# A nanobody against a MarR-type helix-turn-helix protein

How does a binder grip a surface where long, positively charged side chains stand among tyrosines? Arginine and lysine offer charged tips for salt bridges, but also hydrocarbon stems to lean on, and the backbone beneath them offers hydrogen bonds. That is the problem posed by this site on a MarR-type helix-turn-helix domain protein from Parvularculaceae.

Target sequence: MSEERDIAPDRKARGIALLLEQTARLVYDEKQPRALHAVQWSALRYLERAGAKSRNVAGLAKYLGVTSGPASRTAASLVSRGLAEVMDSPTDSRTKIINLTDAGHAALEHDPLNRCARIVHELGDDELSTLALALNKLHSRLSKPSDD

Starting nanobody, 126 residues: QVQLVESGGGPVEAGGSLRLSCAASGRILGFPTLAWFRQAPGKEREFLSVLLWINGATSIADSVKGRFTMSRDPAKITVYLQMNGLKPEDTAVYYCAAADRFLGDPEESASDFDDWGQGTQVTVSS

Predicted complex (target, then binder):
């Protein structure tokens, strides 16, 4: 099979994909022994802003795009770190909810995504619009084979 | 903060199908929640479906499950409501709504949504 050296769109596309991956790595500092991983940050963000009926393992799983097993393990890791707690719903004692603790809320004040968002804020309006459309398209195509 | 414009409404015969569109404009927040509601004359707004923009995950109200489906087109920053098997009871103004919170319950309250479109009329004749 011959290699096609002059297919510029393939090389440019691969370069952009690599840049995307490397840029995402720069958002998180996972060098510290107890640093939170990207998925744990995602769960904290979700739990902070989830509506009351969705602040549970099922809502977290839906947000993360995983099944309940991985979502439950992520929630358990936050509970183990004292960042979240599980309790009965005040309106339905058969339903478990996951709330952030004071420590969980405090951790989000140092969310590494905040620095990234400040940098993104400095982009011009046209750059922001183009980036958002491209990222939405990439995310949609990468999320599932059955295209939701 | 988000401007929402519904379209695709109109008259349709019972048993028919219709697809509503809701174009979002202005700055797309990173990962907003979008929903469809409807309001029949003299009634409260009724929740139909909700979608998490980031991954397209949806929940749909039991009353329309199996007949209505919500979806999105990321390239057009648009969500859709596909309505099949329409009945005269489906006659209403259909609204698109957005929230700056993650909502995904099969039943959501209109009070949880901050931005609303002007609505599009659907009229189902018997």

Residues are numbered sequentially along each chain, not by an antibody scheme. At the start, the binder's CDR3 loop lies along target Y46, R49, G51, K53 and S54, while CDR2 meets target K62, Y63 and H139. All structures and binding effects here are model predictions, and experiments might show otherwise.

Each step mutates the binder and compares the variant with the reference, the best design so far. Only an improvement replaces the reference.

## CDR1 and the flank of CDR3

T33S removes a methyl group from a CDR1 residue with no steady hold on the target. How does it change affinity? It probably raises it, and the variant becomes the reference. Serine makes no steady contact either, so the contacts leave the gain unexplained.

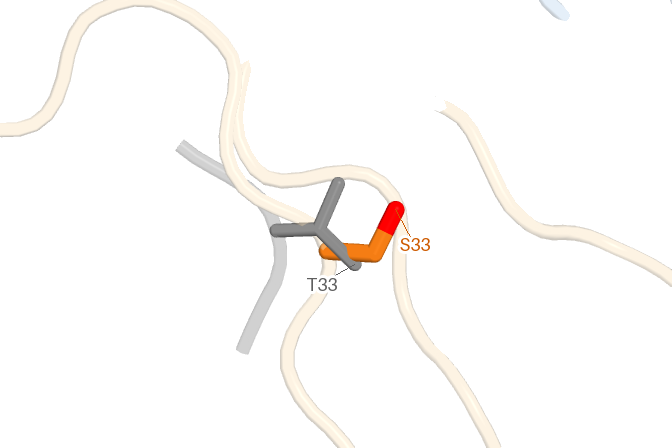
T33S, with no target residue near enough to draw; in all close-ups the old side chain is gray, the new one orange and target residues blue. Only one of the repeated predictions is pictured each time, with dashes for its possible hydrogen bonds; the description keeps to bonds found in a majority of the models.

S109E puts a negative charge on a CDR3 position that has no lasting contact with the target. Would this variant bind better or worse than the reference? Neither: predicted binding is about the same, so serine stays. The glutamate does form a salt bridge with target K53, but the pairing may only repay the cost of drawing both charges away from water.

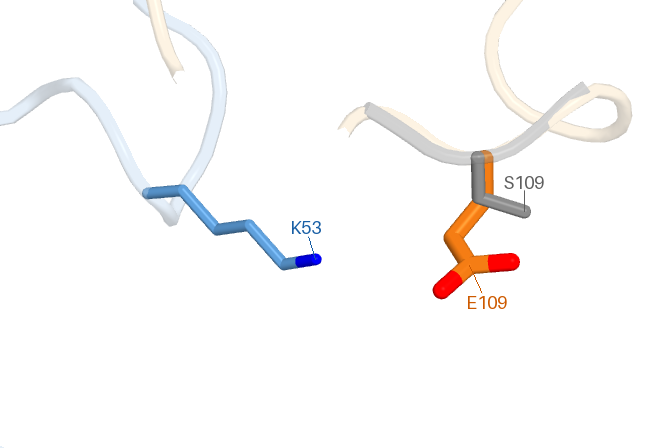
S109E with target K53.

E107W replaces a CDR3 glutamate whose backbone hydrogen-bonds to target K53. Is the variant a poorer binder? Yes, it is predicted to be, and it is set aside. Tryptophan keeps the backbone bond and rests against K53, while in CDR2, T58 gains a bond to target K62 and L52 loses touch with it. Trading a negative charge for a bulky ring may suit this basic patch poorly.

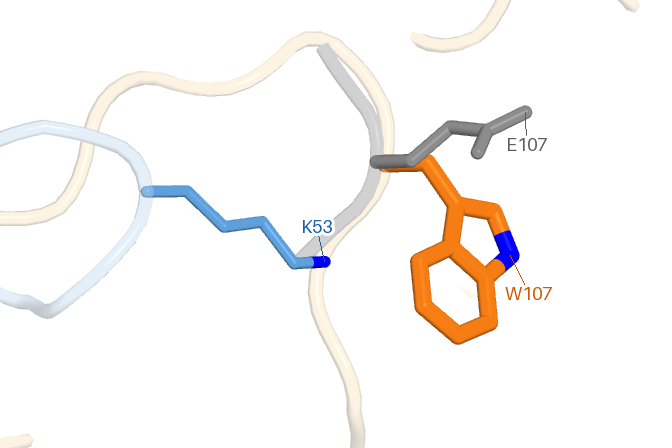
E107W with target K53.

## The loops around target R49, K62 and Y63

The next step pairs N55D with R101I. N55, in CDR2, hydrogen-bonds to the backbone of target K62 and Y63, and R101, in CDR3, grazes target R49. Would you expect the pair to destabilise the complex? Yes, it is likely destabilised severely, and both are dropped. The variant has no reliable modelled position on the target, so its contacts cannot be read. Aspartate cannot donate hydrogen bonds as asparagine does, which could matter beside backbone carbonyls, but the isoleucine may also be responsible.

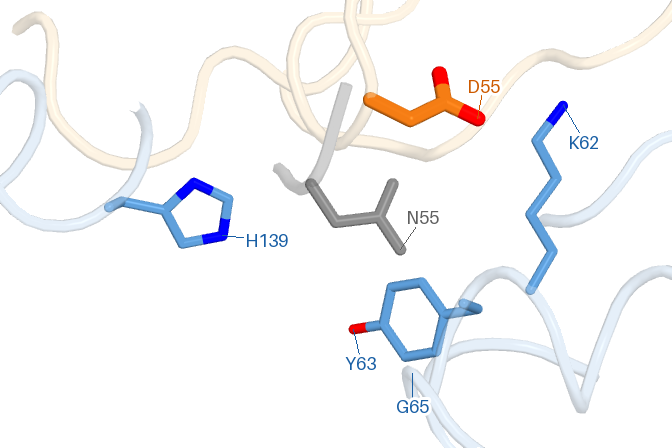
N55D with target K62, Y63, G65 and H139.

F31R and R101K come together. F31, in CDR1, has no steady target contact, and R101 only brushes target R49. What do they do to affinity? They probably raise it, and both join the reference. K101 settles against target G51 and binder P32 now meets target R49, though L52 loses contact with target K62. R31 finds no steady partner. A small shift in how the loops sit may be at work, but this step cannot divide the credit.

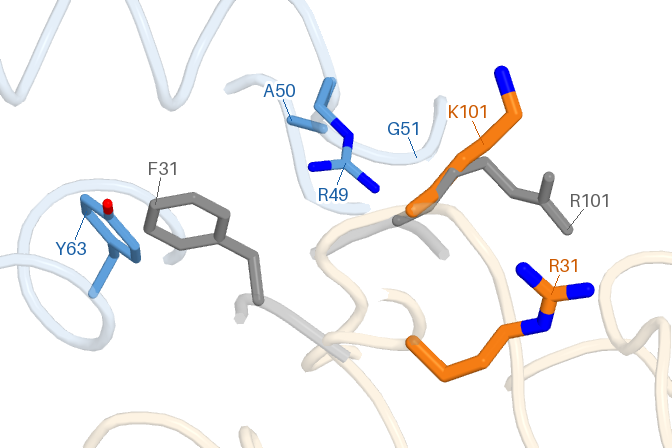
R101K and F31R with target R49, A50, G51 and Y63.

A57P and D105P put prolines into CDR2 and CDR3, where A57 rests on target K62 and D105 on target K53. Would the variant bind better or worse? Far worse, by prediction, so neither is kept. P105 still touches K53, but P57 leaves K62. Also lost are the hydrogen bonds from binder S59 to target K62 and binder G104 to target S54, and the contact of L52 with target Y63. Proline restricts the backbone and lacks an amide hydrogen, so either mutation could distort its loop.

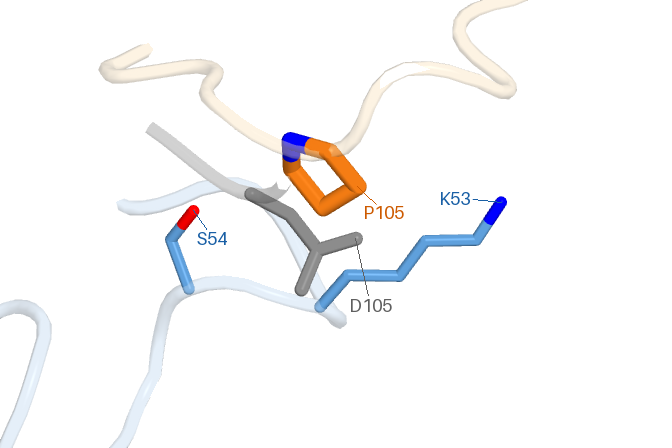
D105P with target K53 and S54.

G104A adds a methyl group to a CDR3 glycine whose backbone hydrogen-bonds to target S54. Is this a poorer binder? No, it is predicted to be a better one, and it becomes the reference. Alanine keeps the bond and reaches target K62. Binder L52 regains K62, F102 adds target A50, and the D105 backbone bonds to S54. The methyl probably fills a small gap beside the lysine and may also steady the loop.

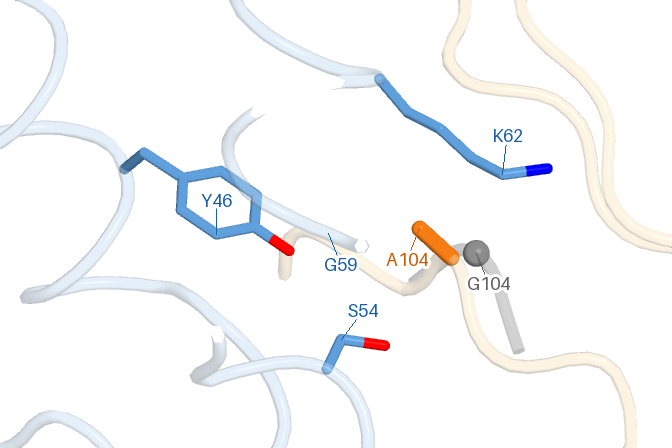
G104A with target Y46, S54, G59 and K62.

## CDR3 along target R49 and G51

K101R restores the original arginine where lysine lies against target G51. Should this destabilise the complex? No, stability likely stays the same, and lysine remains. Arginine only skims target E48 through G51, and binder F102 loses target A50. Since either basic residue serves here, F31R may have supplied the earlier gain, although the background has since changed.

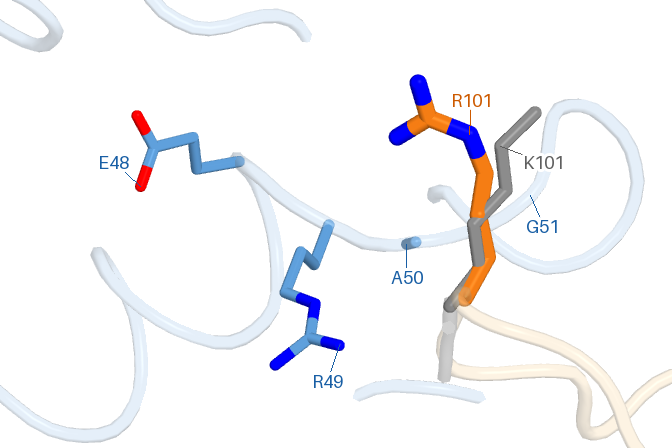
K101R with target E48, R49, A50 and G51.

F102D replaces a CDR3 ring that nestles among target Y46, R49, A50 and Y63, and whose backbone pairs with that of R49 and G51. How does affinity respond? It probably falls, so phenylalanine stays. Aspartate preserves the backbone bonds and touches both tyrosines, but loses the side-chain fit against R49 and A50; binder P32 also leaves R49. Even beside an arginine, this pocket appears to prefer a broad nonpolar surface to a small charge.

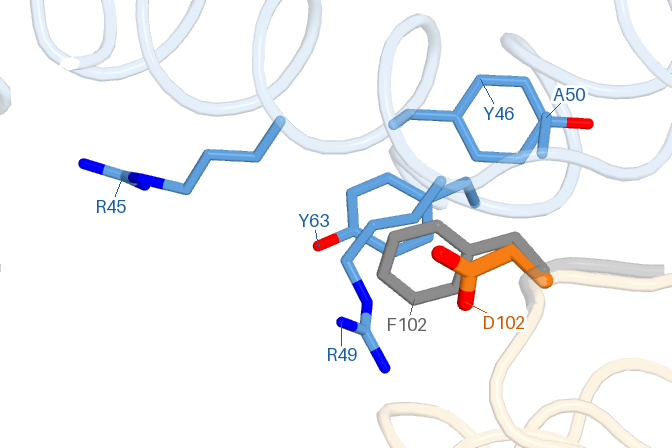
F102D with target R45, Y46, R49, A50 and Y63.

D100N neutralises a CDR3 aspartate that holds target R49 through both a salt bridge and a backbone hydrogen bond. Would binding be better or worse? It is predicted to be about the same, and the reference stands. Asparagine keeps the backbone bond and replaces the salt bridge with an ordinary hydrogen bond, suggesting that the charge adds little.

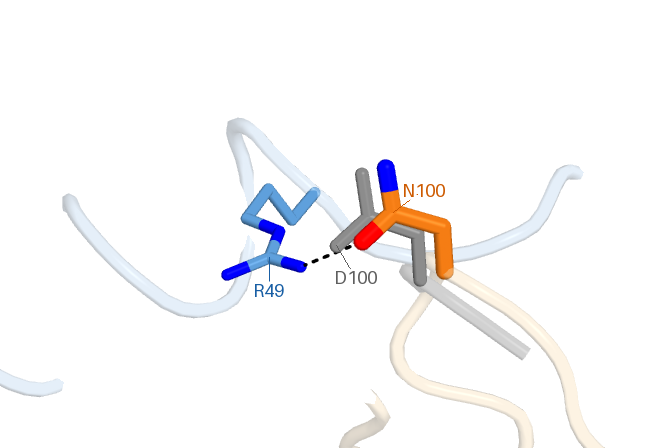
D100N with target R49.

F102D now appears with D105G. F102 occupies the pocket between target Y46, R49, A50 and Y63, while D105 leans on target K53 and bonds through its backbone to target S54. Is this variant a poorer binder? Yes, a far poorer one in the prediction, and it is discarded. D102 again loses its fit against R49 and A50. G105 keeps the S54 bond but leaves K53, and binder E107 and K101 lose their holds on target K53 and G51. The drop exceeds that of F102D alone, so D105 seems to matter, perhaps by supporting the loop against K53.

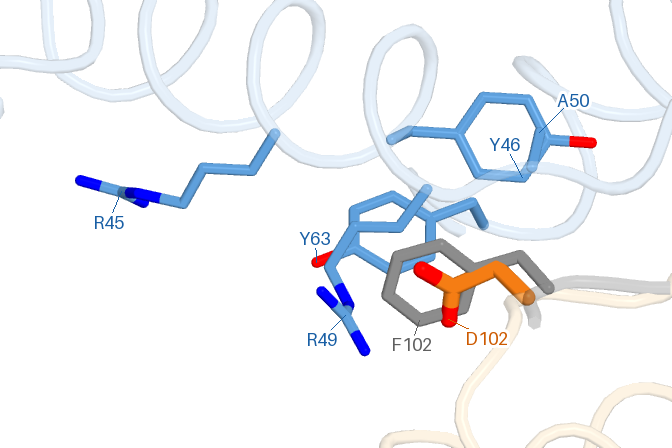
F102D with target R45, Y46, R49, A50 and Y63.

G30V and L103M alter two lightly engaged residues: G30, in CDR1, grazes target R49, and L103, in CDR3, grazes target G51 and S54. Would you expect a less stable complex? No, stability is likely unchanged, and neither is carried forward. V30 has no steady contact, while M103 rests on G51. Binder K101 gains target R49 and A50 as P32 and F102, respectively, lose them, so the changes may simply balance.

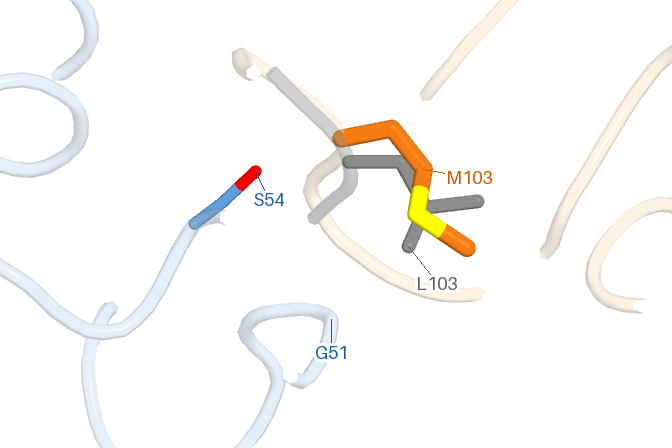
L103M with target G51 and S54.

D100G removes altogether the side chain that forms a salt bridge with target R49. How does this change affinity? It probably leaves it unchanged, so aspartate stays. Glycine retains the backbone bond to R49, though binder F102 slips from target A50. Aspartate, asparagine and glycine all share that bond and fare alike, which suggests the side chain here is dispensable.

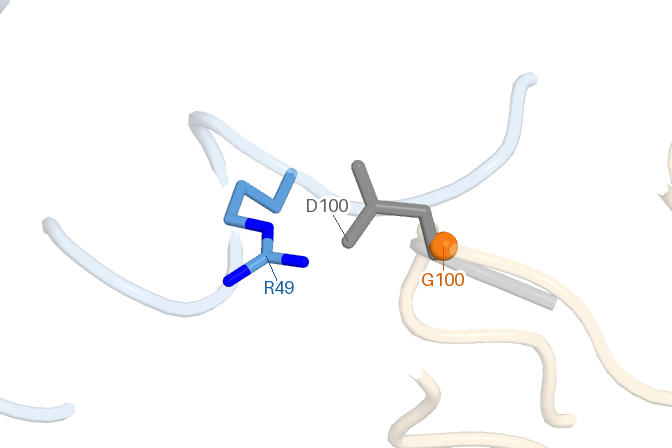
D100G with target R49.

## CDR2 against target K62 and Y63

L52S puts a small polar residue in place of a CDR2 leucine lying against target K62 and Y63. Better or worse than the reference? Predicted binding is far worse, and leucine is retained. Serine makes no steady contact, and three binder residues lose hydrogen bonds: N55 to target Y63, T58 to target K62 and E108 to target S54. The leucine probably covers the lysine stem and tyrosine ring while holding nearby polar groups in position.

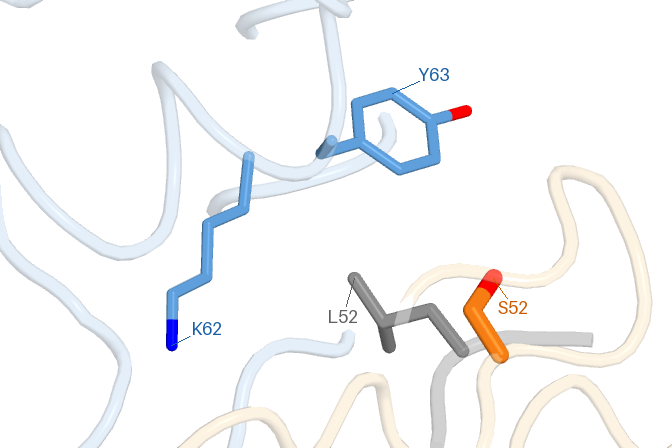
L52S with target K62 and Y63.

I54Y and A57Y bring two rings into CDR2, where the I54 backbone bonds to target H139 and A57 touches target K62. Is the result a poorer binder? Yes, it is expected to be much poorer, and both are dropped. The tyrosines keep those contacts, but binder L52 loses target K62 and Y63, and T58 loses its bond to K62. One or both rings may crowd the loop and lift the leucine away.

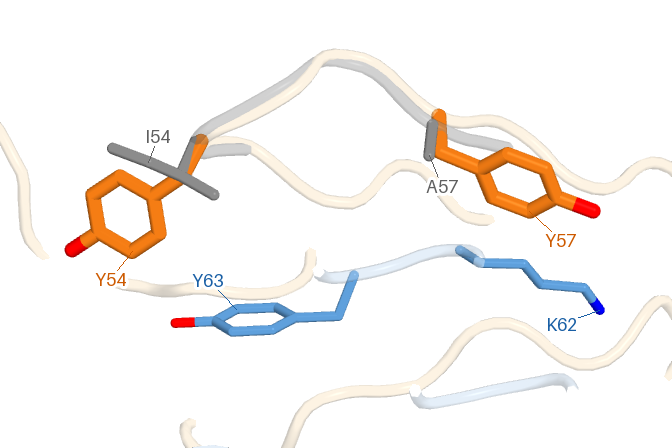
I54Y and A57Y with target K62 and Y63.

## CDR3 and CDR1 beside target R49 to S54

F102I and L103I change neighbours in CDR3. F102 sits among target Y46, R49, A50 and Y63, and L103 brushes target G51 and S54. Would you expect the complex to be destabilised? Yes, it likely is, so neither is kept. I102 retains the backbone bonds and most partners but misses A50, and I103 only skims S54. Binder A57, K101 and E108 lose contacts, while L29 gains target A132. Isoleucine branches next to the backbone, which may fit poorly at either position.

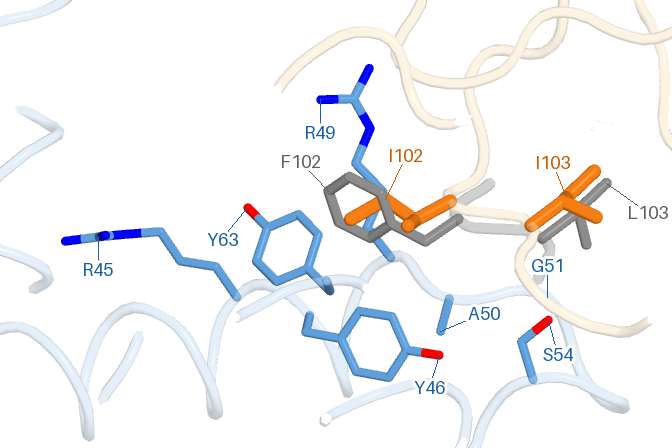
F102I and L103I with target R45, Y46, R49, A50, G51, S54 and Y63.

P32A replaces a CDR1 proline that rests on target R49. What happens to affinity? Probably very little, and proline stays. Alanine scarcely reaches R49 and binder F102 loses target A50, so both contacts seem to be minor.

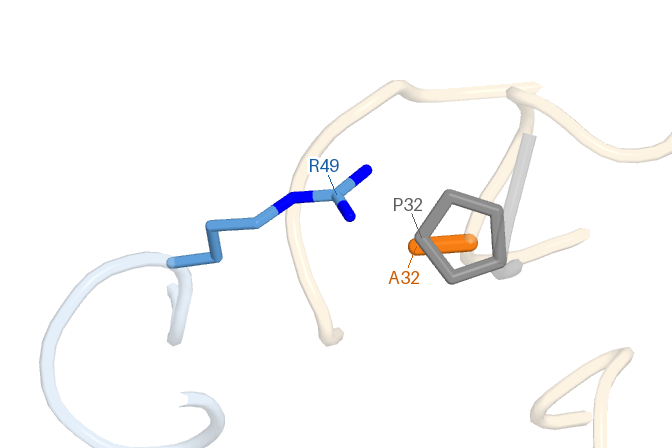
P32A with target R49.

L103V shortens the CDR3 leucine that lightly touches target G51 and S54. Would the variant bind better or worse? Worse, according to the prediction, so leucine remains. Valine grazes only S54, and new contacts from binder E108 to target G51 and K53 do not compensate. Valine branches next to the backbone, as isoleucine does, whereas leucine and the apparently tolerated methionine do not. Loop shape may therefore matter more here than direct contact.

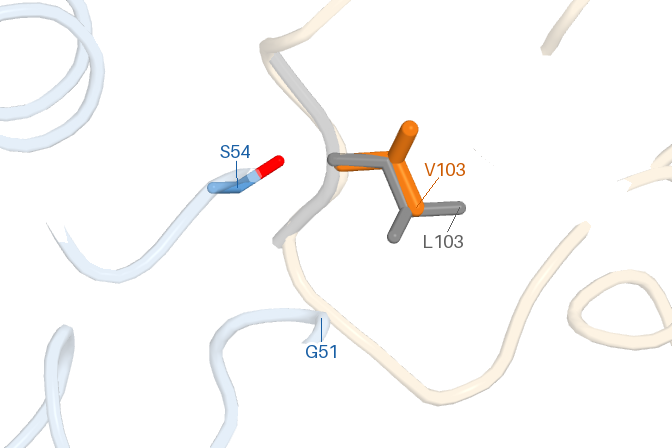
L103V with target G51 and S54.

## What this target wants from a binder

The best design carries F31R, T33S, R101K and G104A. It is predicted to bind far better than the starting nanobody, and its interface is modelled with confidence.

Final sequence: QVQLVESGGGPVEAGGSLRLSCAASGRILGRPSLAWFRQAPGKEREFLSVLLWINGATSIADSVKGRFTMSRDPAKITVYLQMNGLKPEDTAVYYCAAADKFLADPEESASDFDDWGQGTQVTVSS

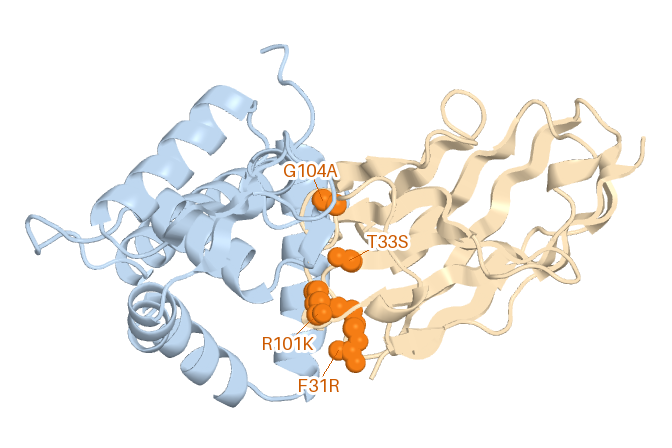
The whole final complex, with the target pale blue, the binder pale orange and side chains that differ from the start as orange spheres.

The predictions favor nonpolar side chains at the centre of the interface: L52 against target K62 and Y63, F102 among target Y46, R49, A50 and Y63, and a small alanine at 104 beside target K62. They favor keeping D105 by target K53, and leucine or perhaps methionine at 103. Around this core, binder N55, T58 and S59 hydrogen-bond to the target's K62–Y63 stretch, and the CDR3 backbone to target R49, G51, K53 and S54. In CDR1, S33 and possibly R31 help for reasons the contacts do not reveal.

Although the site is basic, salt bridges from binder positions 100 and 109 bring little predicted benefit, and 101 accepts lysine or arginine. The predictions argue against small polar residues at 52 or 102, valine at 103 and tryptophan at 107. Prolines at 57 and 105, tyrosines at 54 and 57, and N55D with R101I are also disfavored, though only as pairs.